The starting design was an 86-residue minibinder that laid its second and third helices across the strands and neighboring loops of a bacterial ester cyclase. These poses and binding outcomes all came from computed structures, and none was measured.

Target sequence: MPWQDNPMREQINPQEQSHLTDRQKKLLQIWVDNQETLNRGEFDKMDQYFHKDFSYGNPNRPDLGTYDQWKTSPVALYKTFFPAAYKTIDAVGKGDNEIWIYATHYCKHVGGPYMGIEPTGNEFQVYWFSIVKFKDDKIHHIFSISDVLSMLKDIGVKEIKQPTDPYK

Starting design: MSRDDDDFDGRSFDELVDIALDLLMVNAVIYSRDMIRLGRILIKAVRAGDTELVKLIIEALEDIDNIEESIEKLERRARRVERRDR

Here is the predicted structure of the unmutated complex.
């Protein structure tokens, strides 16, 4: 049974989310504006949304901690899986400086290799859960869960070979 | 067998939400897809103020070997919350 609802889901409008405070609507708008900048391929404009002390956390990407380490990852994603369109599907606020995001990311594998696999042409959606923290109205911390195994499956990896004897 | 509700006695909604998130984050390396699905359900529970759904999420995370079946049940439960809390 698929865990996704609908691959054509619409981006939420932050100002229409009646469960959010005015402050939380502002934070969500900053997040959506940042992602729309990336959706338009305007990568040189990313810096305007991020706090100078930004940090990143992703259990599957321990190599990406600082802004400089992290910054090229979304650029590479959007260039590898073009067209790429990130859509925020649902969100809640936690106090005055934190939002939680459920999102989808429409992808087509045409732009370059991923994990050593040359472009396959496959279309798919990646789902994300993220915690976004703000300081001085800038993105200060992102925690994200990525699903690398599903992405490998979606680009066409059909099996991972297991040795008959794991010690040979 | 009934669950032991005393495990949650005296805890606030916010404390239960924090517990659920911490358990979700601990499992996110191995069970990434399932934890993304639970993160969606947790957002719905927080949006609705649904303490019972948060408790059910915690119970599912404490029984990780059955997580896929648990998530399917939780997804159905979360759809009923959306219909009621409009």

From helix 2, the binder's Val17, Leu21, Leu24, Met25, Ala28 and Val29 covered a hydrophobic strip formed by the target's Trp100, Phe129, Ile131, Phe143, Ile145 and Pro59. From helix 3, Ile36 sat among the target's Tyr102, Tyr127, Trp128, Phe129 and Ile145, while Ile43 rested on its strands around Val92 and Trp100. The binder's Asp18 and Arg47 formed salt bridges with the target's Lys94 and Asp90, respectively. Each new design was made from the best one so far, the template, and compared with it.

The first design carried I43K, and predicted affinity fell sharply. The binder's Ile43 had packed against the target's Asp90, Ala91, Val92, Trp100, Ile101, Tyr102 and Phe129, but with lysine the complex could not be modelled with confidence. A charged amine was probably a poor fit for this mostly nonpolar patch, even with Asp90 at its edge.

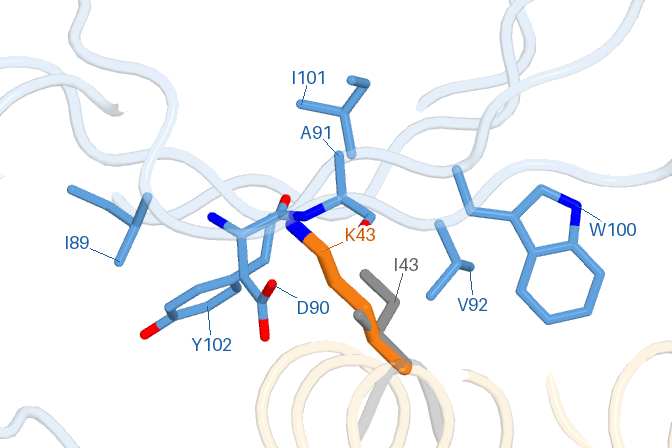
I43K laid onto the template's pose near the target's Val92, Trp100 and Tyr102, with the old side chain gray, the new one orange and target residues blue. The close-ups each come from a single predicted structure, whose polar contacts are dashed; some don't hold up in repeat predictions, and the text doesn't count them.

I36Y, nearer the start of helix 3, was strongly disfavored by the calculation. Tyrosine kept the target's Tyr127 and Ile145 and reached Ser146 and Asp147, but gave up Tyr102, Trp128 and Phe129. The binder's Val29 also came off the target's Pro59. The ring seemed too large to sit where isoleucine had.

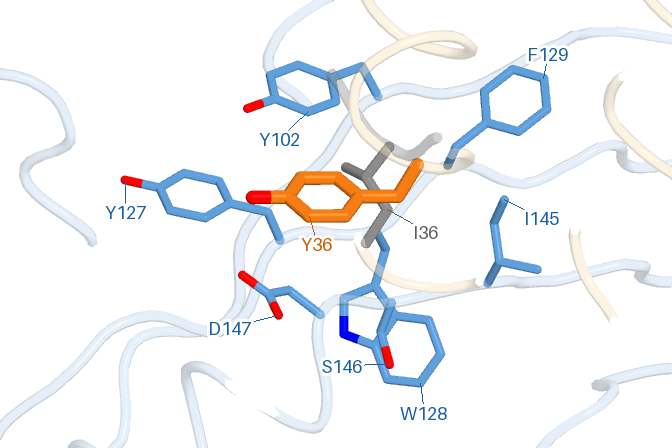
I36Y among the target's Tyr102, Tyr127, Phe129 and Ile145.

With R47H, predicted affinity stayed about level. Like arginine, histidine hydrogen-bonded to and packed against the target's His19. It lost the salt bridge to the target's Asp90, but the binder's Arg40 picked that up, which may have offset the loss. The template kept its arginine.

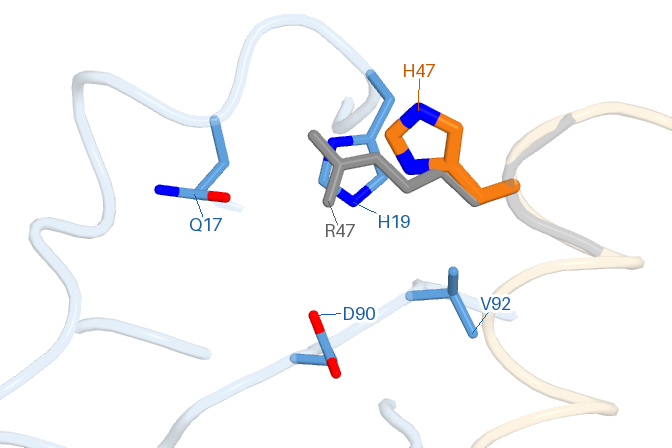
R47H beside the target's His19 and Asp90.

I36F brought a large drop in predicted affinity. Phenylalanine retained the target's aromatic residues but lost Ile145, and the binder's Ile43 slipped off the target's Ala91. A new salt bridge from the binder's Arg33 to the target's Asp147 did not compensate. Since tyrosine and phenylalanine fared alike, ring bulk was a likelier cause than the hydroxyl.

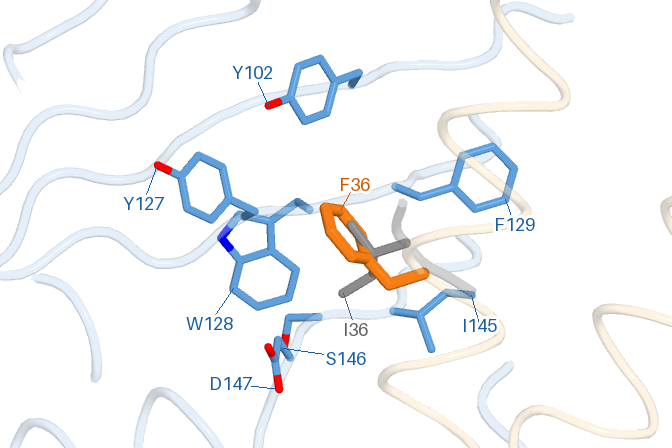
I36F with the target's Tyr102, Trp128, Phe129 and Ile145.

The next design combined R33S and R47K, and the calculation favored it. The binder's Arg33 had only leaned on the target's Asp147, whereas the short serine hydrogen-bonded to it, and Ile36 now reached that residue too. Lys47 kept the packing on the target's His19 and the salt bridge to Asp90, though not the hydrogen bond to His19. Neither mutation was tried alone, so the gain could not be assigned to either. Both entered the template.

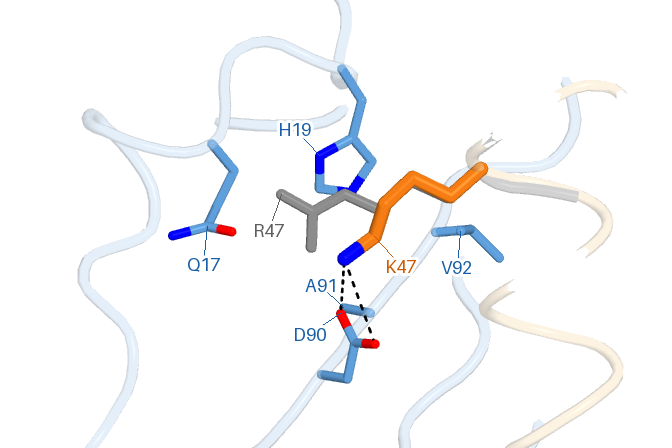
R47K near the target's His19, Asp90 and Val92.

Pairing D7E with L24I made no appreciable difference to predicted binding. Position 7, in the binder's first helix, had no lasting contact with the target as either acid. On helix 2, Leu24 had packed against the target's Phe129, while isoleucine only grazed Ile145. The binder's Lys47 gained a contact with the target's Val92. Neither mutation was kept.

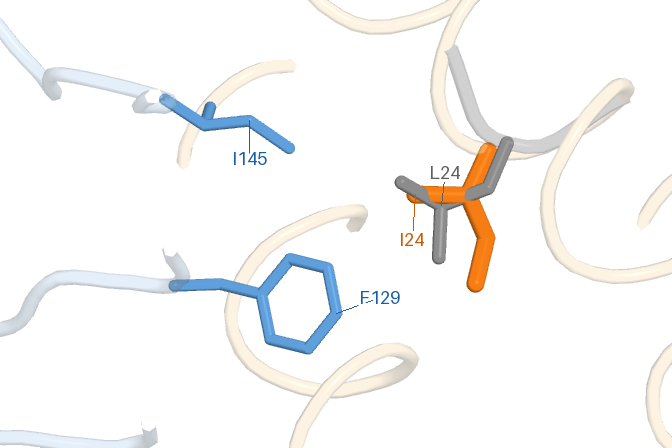
L24I next to the target's Phe129 and Ile145.

R40K was neutral in the calculation. On helix 3, lysine lay against the target's Tyr102 as arginine had. Both offer a long aliphatic stem and a positive tip, so the guanidinium group appeared to add nothing special here. Arg40 stayed.

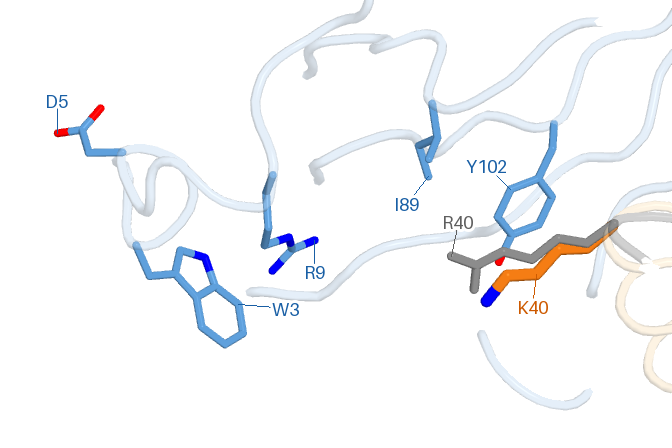
R40K with the target's Tyr102 and Ile89.

Predicted affinity fell with V17S. The binder's Val17, on helix 2, had packed on the target's Trp100. Serine still touched that ring and added a hydrogen bond to the target's Lys94, which also gained a backbone hydrogen bond with the binder's Asp14. Those polar bonds, in competition with water, were probably worth less than valine's hydrophobic cover of the tryptophan.

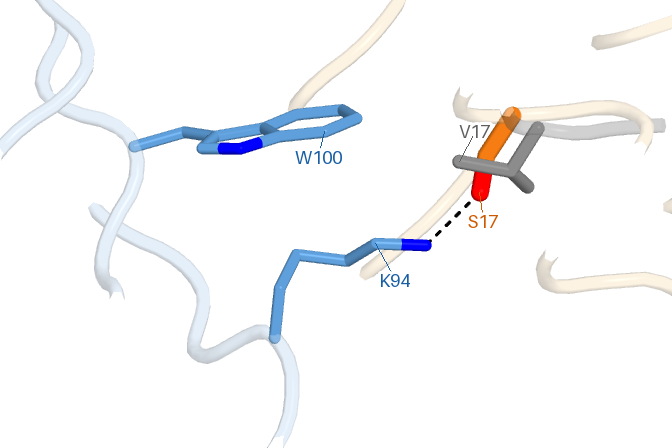
V17S beside the target's Lys94 and Trp100.

I36V raised predicted affinity. One methylene shorter than isoleucine, valine still packed against the target's Tyr102, Tyr127, Trp128, Phe129, Ile145 and Ser146. It let go of the target's Asp147, against which the binder's Ser33 now packed. Together with the aromatic results, this suggested a tight site that suited a compact, branched hydrophobe. Val36 joined Ser33 and Lys47 in the template.

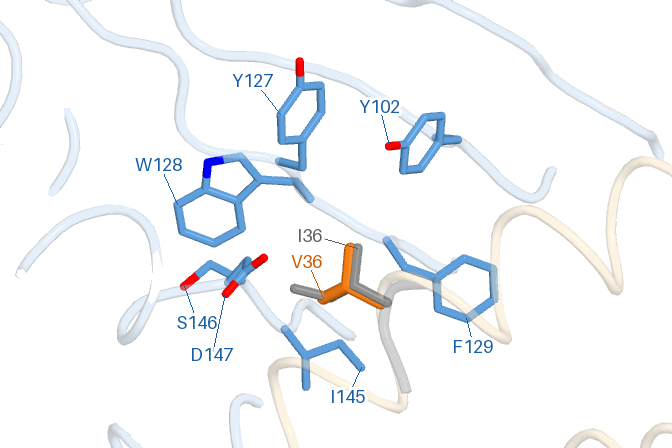
I36V among the target's Tyr102, Tyr127, Phe129, Ile145 and Asp147.

A design with both I43Y and K47H was heavily disfavored by the calculation. No reliable pose emerged to replace the broad packing of the binder's Ile43 or the salt bridge from Lys47 to the target's Asp90. Histidine had been tolerated at position 47 in the starting design, so the bulky tyrosine was the likelier cause, although it was never tested alone.

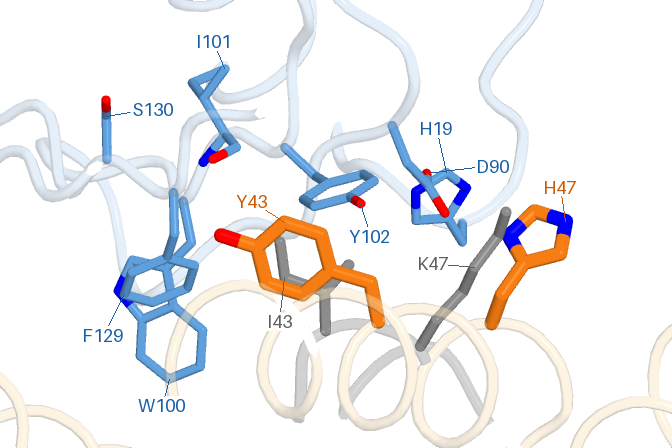
I43Y and K47H with the target's His19, Asp90, Trp100 and Tyr102.

When V17S was combined with L21A, predicted affinity fell steeply. Ser17 behaved as before. The binder's Leu21 had spanned the target's Trp100, Phe129 and Ile131, but alanine reached only Trp100. The binder's Asp14 gained a backbone hydrogen bond and a salt bridge with the target's Lys94, while Asp18 came close to the like-charged Glu98 of the target and Ser33 lost its packing on the target's Asp147. V17S alone had cost less on an earlier template, so removing leucine's hydrophobic bulk probably deepened the loss.

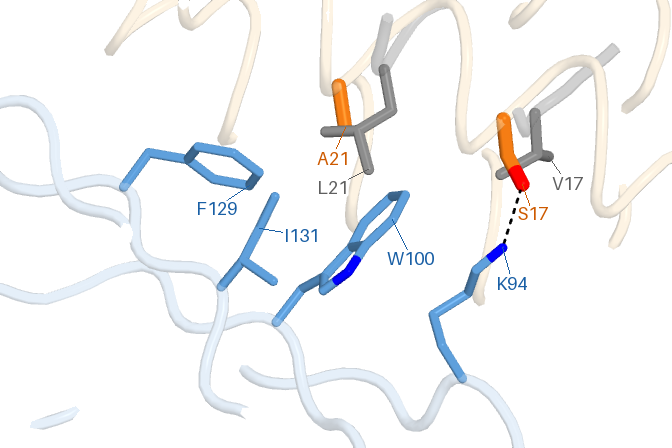
V17S and L21A over the target's Lys94, Trp100, Phe129 and Ile131.

M25I left predicted affinity essentially where it was. The binder's Met25 had packed on the target's Phe143, and isoleucine kept that contact while adding Ile131. Either hydrophobe seemed adequate for this part of the strip, and the template was unchanged.

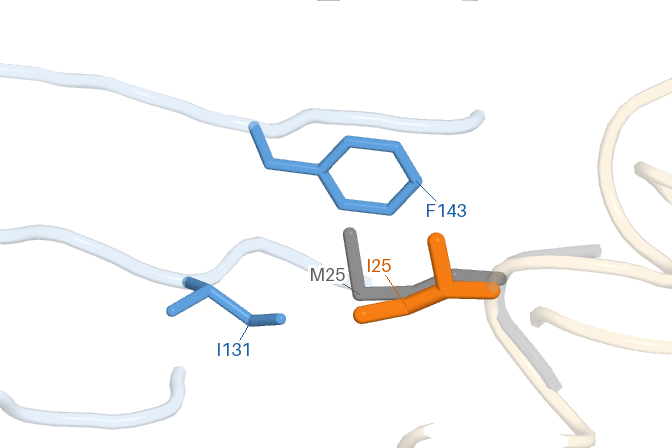
M25I against the target's Ile131 and Phe143.

M25I together with R40K was neither favored nor disfavored. Ile25 again met the target's Ile131 and Phe143, and Lys40 again lay on its Tyr102. Each conservative mutation had been neutral alone, and combining them revealed no added benefit. Neither was carried forward.

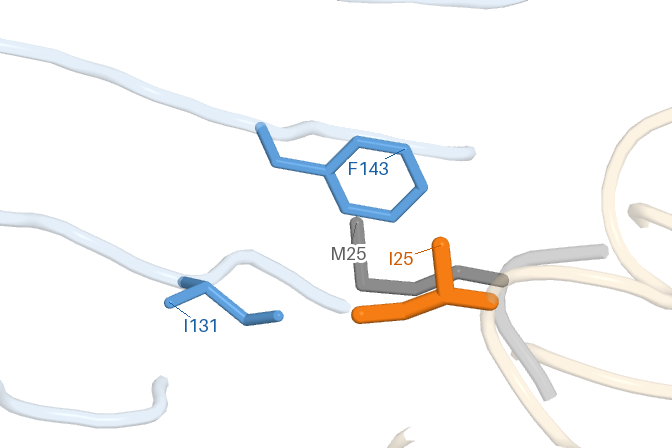
M25I near the target's Ile131 and Phe143.

On its own, L24I produced no real shift in predicted affinity. Isoleucine only brushed the target's Phe129 and Ile145, where leucine had packed on Phe129. Close packing from this position apparently contributed little, in line with the earlier design that included this mutation. Leu24 remained.

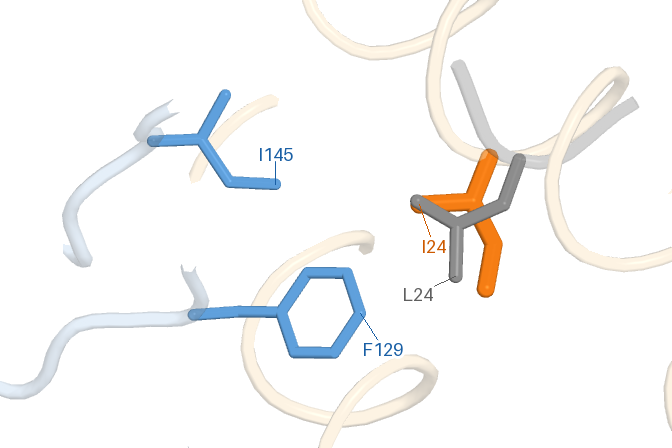
L24I with the target's Phe129 and Ile145.

The calculation disfavored L24Y. Tyrosine kept the target's Phe129 and extended to Phe143 and Ile145, but the binder's Leu21 lost Phe129 and its Ala28 lost Ile145. The large ring appeared to gain its contacts at its neighbors' expense, perhaps by propping helix 2 away from the surface.

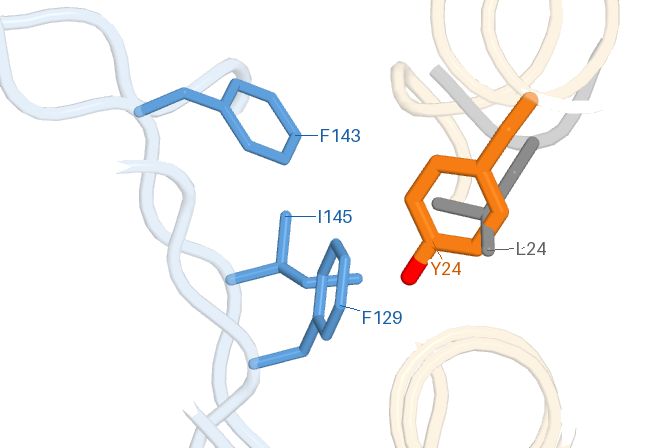
L24Y among the target's Phe129, Phe143 and Ile145.

D34Y sent predicted affinity far down. The binder's Asp34, early in helix 3, had made no persistent contact with the target, yet the tyrosine variant yielded no dependable pose. The contacts did not explain this. An effect on the binder's own fold was possible but not shown.

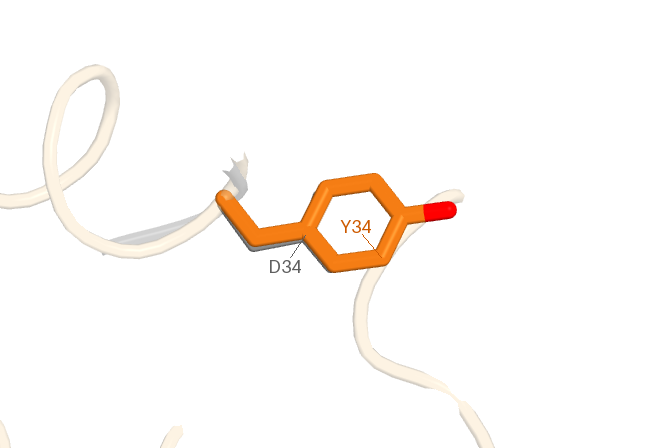
D34Y on the binder, with no target residue close enough to be drawn.

With V29E, predicted affinity dropped substantially. Valine, late in helix 2, had packed on the target's Pro59. Glutamate kept that contact and added a backbone hydrogen bond with the target's Asn60, while the binder's Ser32 hydrogen-bonded to the backbone of the target's Ser146. The added bonds did not account for the loss, which may have reflected the cost of partly burying a carboxylate against proline.

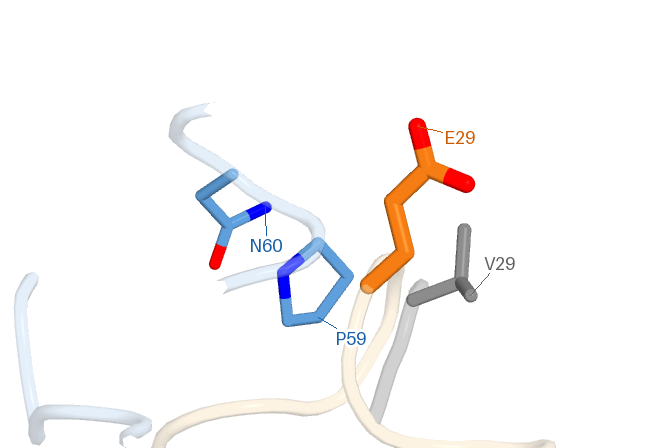
V29E beside the target's Pro59 and Asn60.

The best design overall was therefore the template carrying R33S, I36V and R47K. The calculation favored it over the starting design by a wide margin and modelled its interface with confidence.

Final design: MSRDDDDFDGRSFDELVDIALDLLMVNAVIYSSDMVRLGRILIKAVKAGDTELVKLIIEALEDIDNIEESIEKLERRARRVERRDR

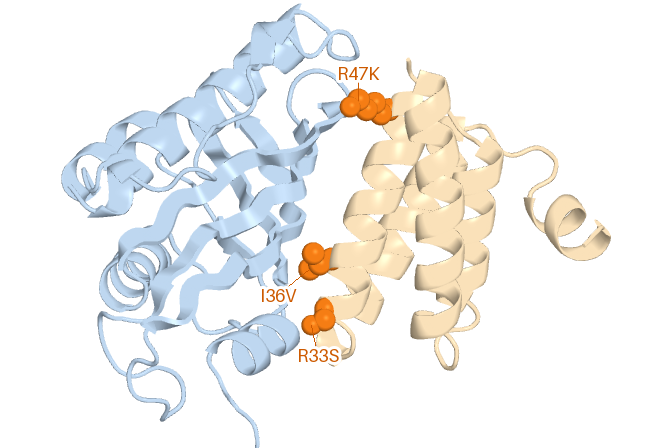
The final complex, with the target pale blue, the binder pale orange and the side chains that differ from the start as orange spheres.

Against this target, the predictions favored aliphatic side chains of well-matched size on the aromatic-rich strands. On the binder's helix 3, they preferred valine at position 36, among the target's Tyr102, Tyr127, Phe129 and Ile145, and isoleucine at 43, over its Val92 and Trp100. On helix 2, they favored keeping Val17 and probably Leu21 on the target's Trp100, and Val29 on its Pro59. Around this core, the preferred design placed Ser33 against the target's Asp147 and Lys47 against its Asp90, a pair supported only jointly, and retained the untested salt bridge from Asp18 to the target's Lys94. There was latitude for leucine or isoleucine at binder position 24, methionine or isoleucine at 25, and arginine or lysine at 40.

The predictions argued against aromatic rings at binder positions 24 and 36 and probably 43, lysine at 43, glutamate at 29, serine at 17, and tyrosine in place of Asp34, even though that residue lay outside the interface. They favored preserving snug hydrophobic packing over trading it for extra hydrogen bonds.